# Antibody variants against the ricin B-type lectin domain of hemolysin 4

The target is the ricin B-type lectin domain of hemolysin 4 from Aeromonas salmonicida.

Target sequence: RPVNLQLGGFDNRCLSAGAEHGLSAVTCDETSAAQSFIYDQYGRYVSALDTRRCLDGNNLGQLQSCRLSLGQRWEWKADSDALSNLSAHQLL

Starting Fv, with heavy chain (HC) and light chain (LC) each numbered sequentially: VH: QVQLVQSGAEVKKPGSSVKVSCKASGYTFTSHGISWVRQAPGQGLEWIGGIYLRSGKINYNAKFQGRVTITVDKSTTTAYMELSSLRSEDTAVYFCARLPRGLFKLLMNVWGQGTTVTVSS VL: DIQMTQSPSSLSASVGDRVTITCKASQSINSYLAWYQQKPGKAPKFLIEAASWLESGVPDRFSGSGSGTDFTLTISSLQPEDFATYFCQQLFNYPITFGQGTKLEIK

All structures and binding effects here are computed predictions rather than measurements.

## Trial 1

HC G102H replaces a glycine whose backbone hydrogen-bonds to those of target D81 and L83. LC W53Y shrinks a ring lying against target L7, L15, L23, S24 and L60. The pair is predicted to bind worse than the start. No reliable pose emerges, but histidine may crowd the backbone pairing, and tyrosine may cover the leucines less fully.

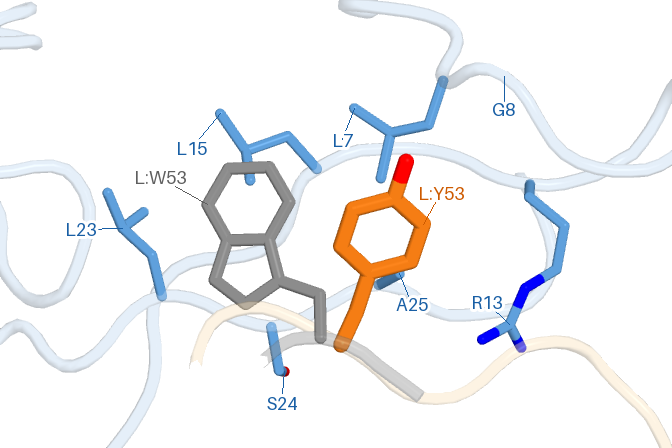
LC W53Y overlaid on the starting pose, with the old side chain gray, the new one orange, and target residues including L7, L15 and L23 blue. Throughout, dashed lines are the polar contacts of just the one model drawn; some don't hold up in repeat predictions, and the text doesn't count them.

## Trial 2

HC Y52R alters a contact with target S80, and HC R101D reverses a charge paired with target D81. Together they are expected to reduce affinity. The model cannot place this variant confidently, though repulsion between the new aspartate and target D81 is plausible.

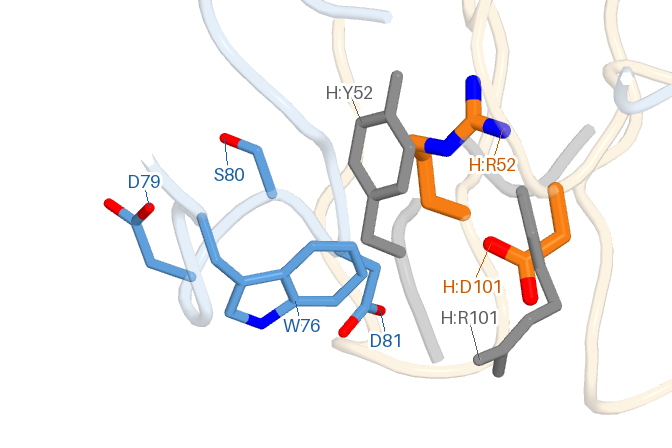
HC R101D and Y52R beside target D79, S80 and D81.

## Trial 3

The changes are HC Y52F, next to target S80; HC R98K, which has no stable partner; and LC E49I, which grazes target L7. This variant is less likely to bind, by the model. Its geometry is uncertain, and the sparse original contacts do not explain the loss.

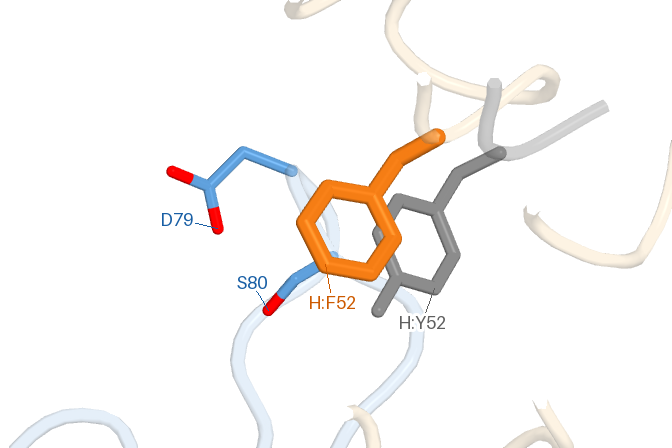
HC Y52F near target D79 and S80.

## Trial 4

HC R101P removes the salt bridge to target D81, while HC L107T alters a residue without lasting contacts. LC Y32F replaces a tyrosine that meets target L60 and A88 and hydrogen-bonds to the G57 backbone. The combination is predicted to be damaging. Losing polar contacts may contribute, but without a dependable pose no single change can be blamed.

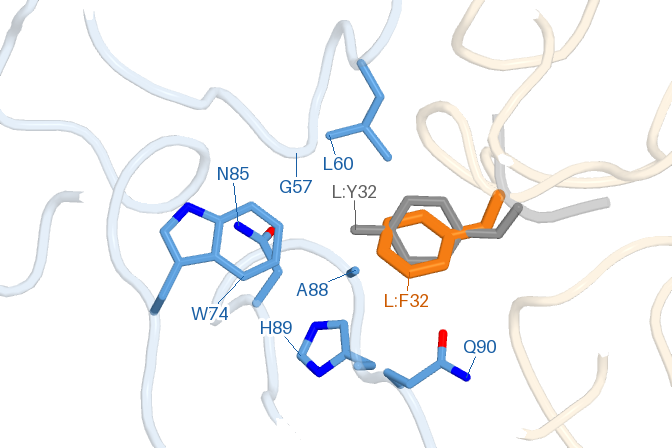
LC Y32F among target G57, L60 and A88.

## Trial 5

LC E49Y enlarges a framework residue at the edge of target L7, and LC W53I removes the ring spanning the target's leucine cluster. These changes are expected to hurt. The new arrangement is unresolved, although isoleucine probably cannot cover as much hydrophobic surface as tryptophan.

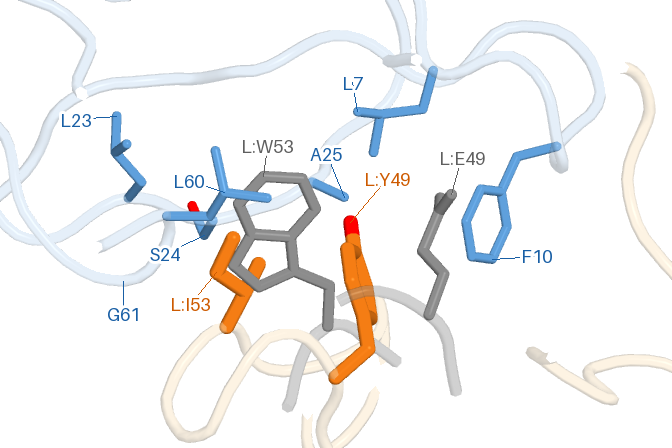
LC W53I and E49Y with target L7, F10, L23 and L60.

## Trial 6

HC Y52L changes the neighbor of target S80, HC K57S shortens a lysine with no regular partner, and HC G102R adds a side chain where the backbone pairs with target D81 and L83. Predicted binding is worse, and no trustworthy pose results. Such a close backbone approach may leave little room for arginine.

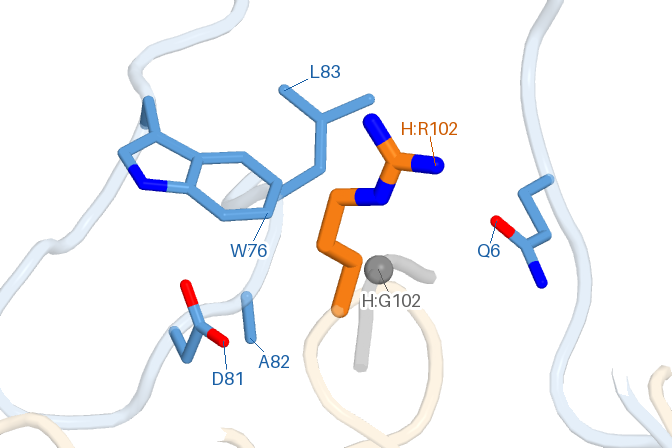
HC G102R superimposed on the starting pose, by target W76, D81 and L83.

## Trial 7

HC Y52Q, HC K105Y and LC S31F replace residues touching target S80, A82 and L60, respectively. The set is expected to reduce affinity. Two added aromatic rings could crowd the interface, but the modelled structure is too uncertain to tell.

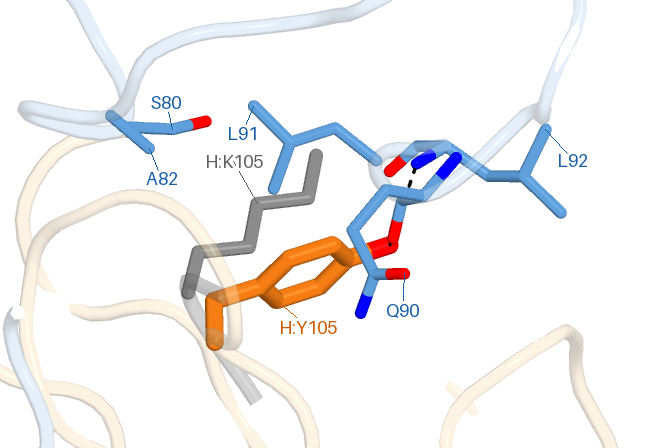
HC K105Y near target S80, A82 and L92.

## Trial 8

LC Y32Q removes the ring beside target L60 and A88, and LC E55L removes a salt bridge to target R13. By the model, binding becomes less likely, so the start remains the current lead. With no convincing pose, either lost packing or lost charge pairing could be responsible.

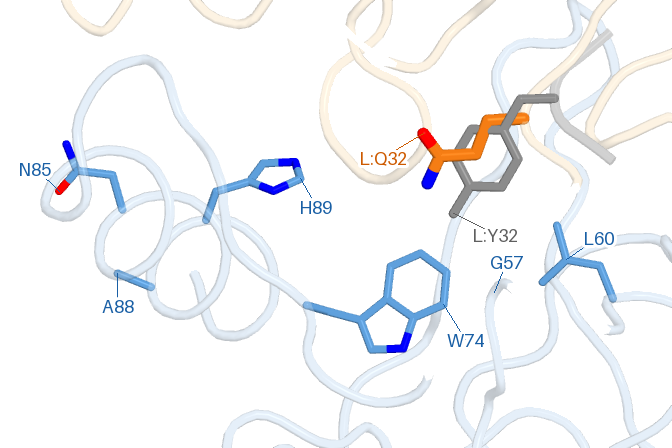
LC Y32Q beside target G57, L60 and A88.

## Trial 9

HC R54I gives up a salt bridge to target D81, HC R98N shortens an unengaged arginine, and LC Y32W enlarges the ring by target G57, L60 and A88. The variant is predicted to bind better and becomes the current lead.

HC I54 rests against target D81, HC N98 meets target F10, and LC W32 keeps the tyrosine's contacts. Elsewhere, HC L103 loses target L7. The added packing around target F10 may help, though the three effects cannot be separated.

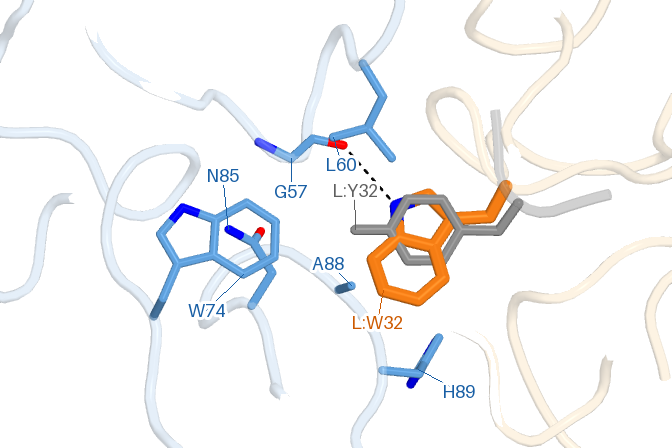
LC Y32W with target G57, L60 and A88.

## Trial 10

HC K57T replaces a lysine now touching target L92, and LC N93E replaces a residue that brushes target Q90 and L91. Both are predicted to be tolerated as a pair, with binding about unchanged, and neither is carried forward. The new residues make no stable contacts, suggesting that these peripheral positions contribute little.

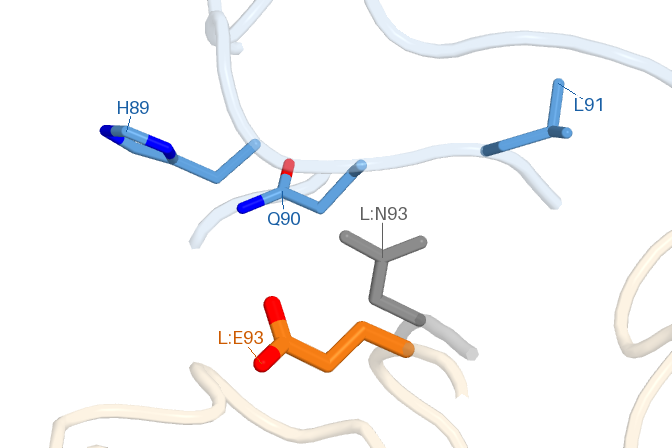
LC N93E near target H89, Q90 and L91.

## Trial 11

HC Y52I replaces a tyrosine that now only skims target L92. HC R101P replaces an arginine with a salt bridge to target D81 and a backbone hydrogen bond to target G8. The pair is expected to enhance affinity, and both changes enter the current lead.

HC P101 fits against target G8 and D81, while HC I52 has no consistent partner. Proline may hold CDR-H3 in a useful shape. It also appears in the unfavorable trial 4, so the accompanying changes or the background seem to matter.

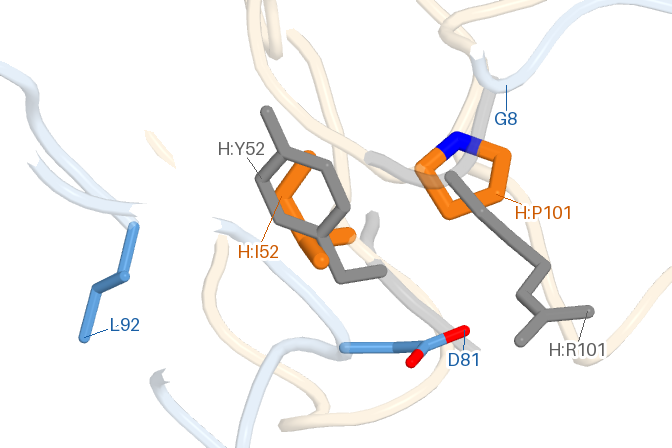
HC R101P and Y52I with target G8, D81 and L92.

## Trial 12

HC I54H alters a residue lying along target D79, S80 and D81, and LC N93P alters one in faint contact with target L91. This variant is predicted to bind worse than the current lead.

The histidine still meets target D79 and D81 and hydrogen-bonds to the A78 backbone, while the proline grazes target Q90. These contacts do not readily explain the decline: an extra hydrogen bond need not improve a design.

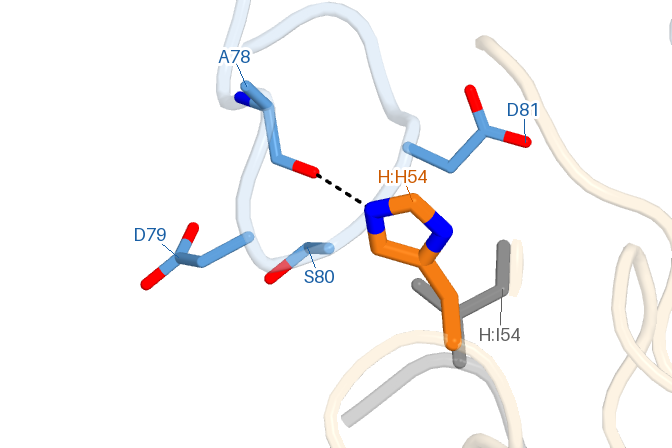
HC I54H alongside target A78, D79, S80 and D81.

## Trial 13

LC W53I again takes the tryptophan off the target's leucine cluster, now with LC F92Y, at target A88, and LC N93E, near target L91. The expected loss of affinity is large, and the model settles on no clear pose. Because LC N93E is tolerated in trial 10 and LC F92Y adds only a hydroxyl, the missing tryptophan is the likeliest cause.

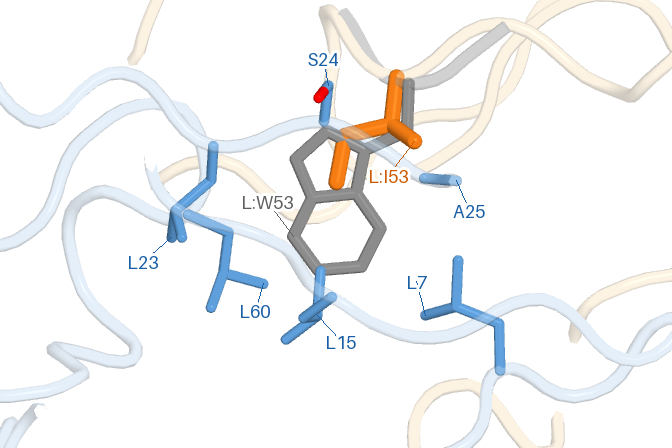
LC W53I facing target L7, L15, L23 and L60.

## Trial 14

HC K57S and LC E49Y change marginal contacts with target L92 and L7, while LC F92R replaces a ring resting on target A88. The set is predicted to be highly damaging.

LC Y49 reaches target L7 and F10, LC R92 scarcely meets the target, and HC S57 has no steady partner. The pose shifts, and target F10 trades HC V2, Y27 and H32 for HC P100 and L107. Disturbing the surroundings of that phenylalanine may outweigh the new packing.

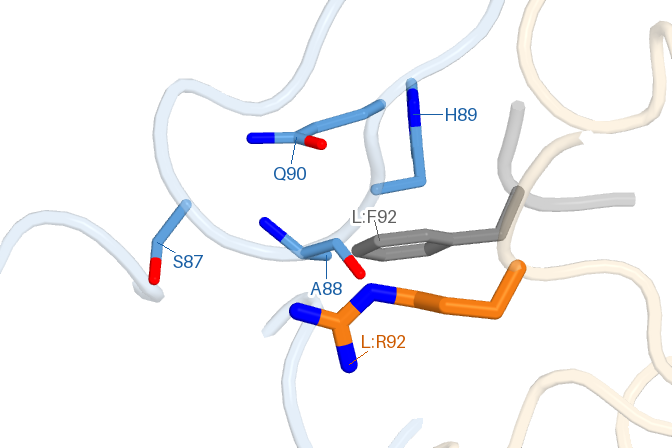
LC F92R near target A88 and Q90.

## Trial 15

LC W32Q removes the ring at target G57, L60 and A88. LC E55L removes a charge paired with target R13 but close to target D11, and LC Y94W enlarges a residue brushing target L92. The changes are expected to hurt.

LC Q32 touches only target Q90, LC L55 lies against target D11, and LC W94 finds no stable contact. As in trial 8, losing the ring, the salt bridge or both may be the cost.

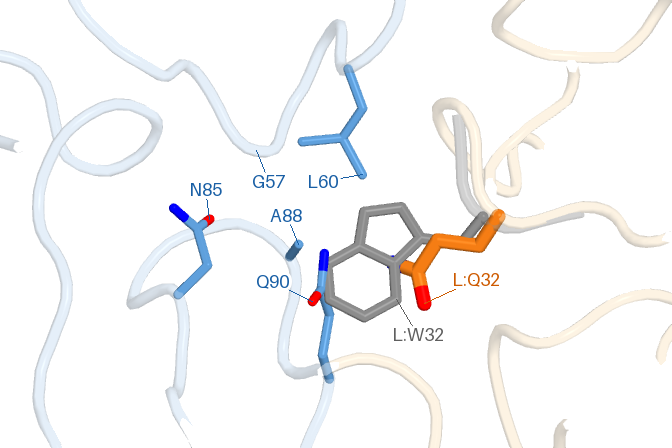
LC W32Q among target L60, A88 and Q90.

## Trial 16

HC Y27F trims a residue touching target F10, and LC L54D puts an acid where the backbone hydrogen-bonds to target R13. The variant is far less likely to bind, by the model. Its placement is unreliable, and the old contacts offer no clear reason, since both could in principle survive.

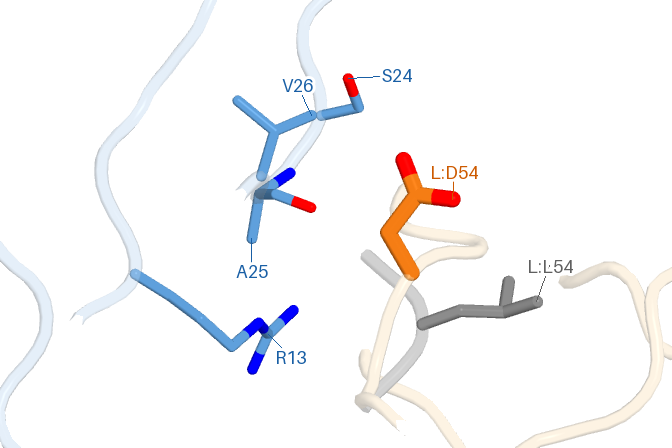
LC L54D overlaid on the current lead's pose, near target R13, S24 and A25.

## Trial 17

HC I54R, along target D79 to D81, and LC W32Y, by target G57, L60 and A88, restore starting residues. HC K105P replaces a lysine touching target S80 and A82. The combination is predicted to be advantageous and becomes the current lead.

HC R54 regains its salt bridge to target D81, HC P105 sits on target A82, and LC Y32 meets target Q90. Target L83 recovers a backbone hydrogen bond with HC G102 and packing with HC L103. A stiffer loop and the restored charge pair may both contribute.

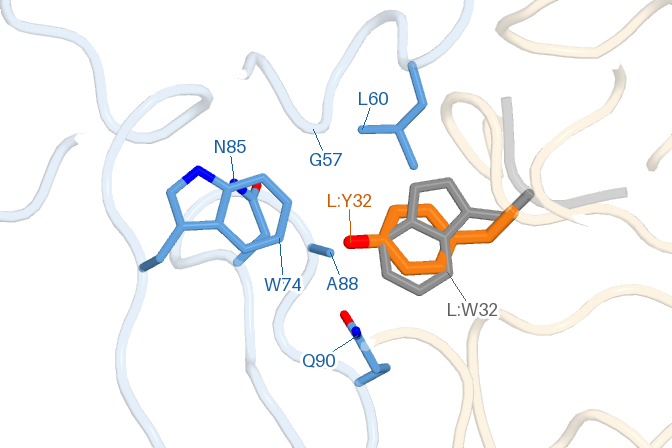
LC W32Y with target L60, A88 and Q90.

## Trial 18

HC G102Y adds a ring at the backbone pairing with target D81 and L83. LC S31I replaces a serine that touches target N59 and hydrogen-bonds to the L60 backbone, and LC Y32L alters the contact with target Q90. Predicted binding is much worse, so the current lead stands. No pose is dependable, but crowding at HC 102 would fit trials 1 and 6.

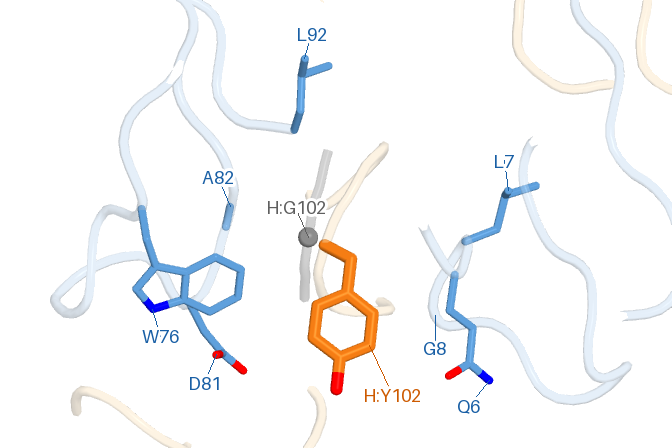
HC G102Y near target W76, D81 and A82.

## What the predictions favor

The best design comes from trial 17 and differs from the start by HC Y52I, R98N, R101P and K105P. It is predicted to bind far better than the start, with moderate confidence in the modelled interface.

Final sequence: VH: QVQLVQSGAEVKKPGSSVKVSCKASGYTFTSHGISWVRQAPGQGLEWIGGIILRSGKINYNAKFQGRVTITVDKSTTTAYMELSSLRSEDTAVYFCANLPPGLFPLLMNVWGQGTTVTVSS VL: DIQMTQSPSSLSASVGDRVTITCKASQSINSYLAWYQQKPGKAPKFLIEAASWLESGVPDRFSGSGSGTDFTLTISSLQPEDFATYFCQQLFNYPITFGQGTKLEIK

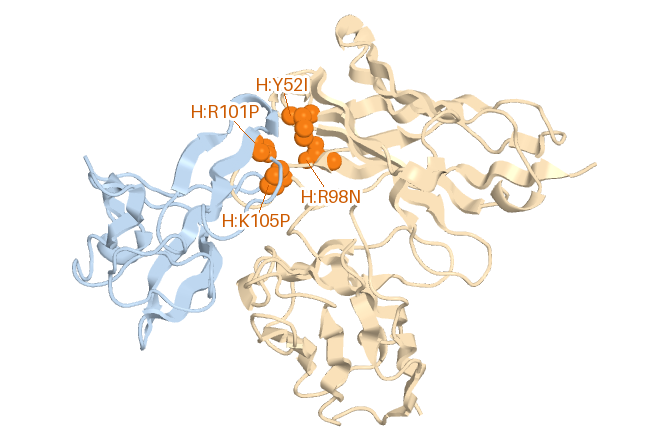
The whole final complex, with the target pale blue, the binder pale orange and side chains that differ from the start as orange spheres.

The predictions favor a CDR-H3 that pairs its backbone with target D81 and L83. This means glycine at HC 102, prolines at HC 101 and 105, and hydrophobic HC L103 and F104 against target W74, L83 and L60. HC R54 supplies a positive charge for target D81, although isoleucine also appears there in improved designs. HC V2, Y27, H32, N98 and V110 surround target F10.

On the light chain, the model prefers tryptophan at LC 53 across the target's leucine cluster, a small polar residue at LC 31, and tyrosine or tryptophan at LC 32. It also favors keeping LC L54 and E55 near target R13, though the final pose lacks that salt bridge, and LC F92 on target A88. HC 57 and LC 93 appear more permissive.

Every trial combines changes, so these preferences remain inferences. The predictions argue most consistently against adding bulk at HC 102, shrinking LC W53 and removing the aromatic ring at LC 32.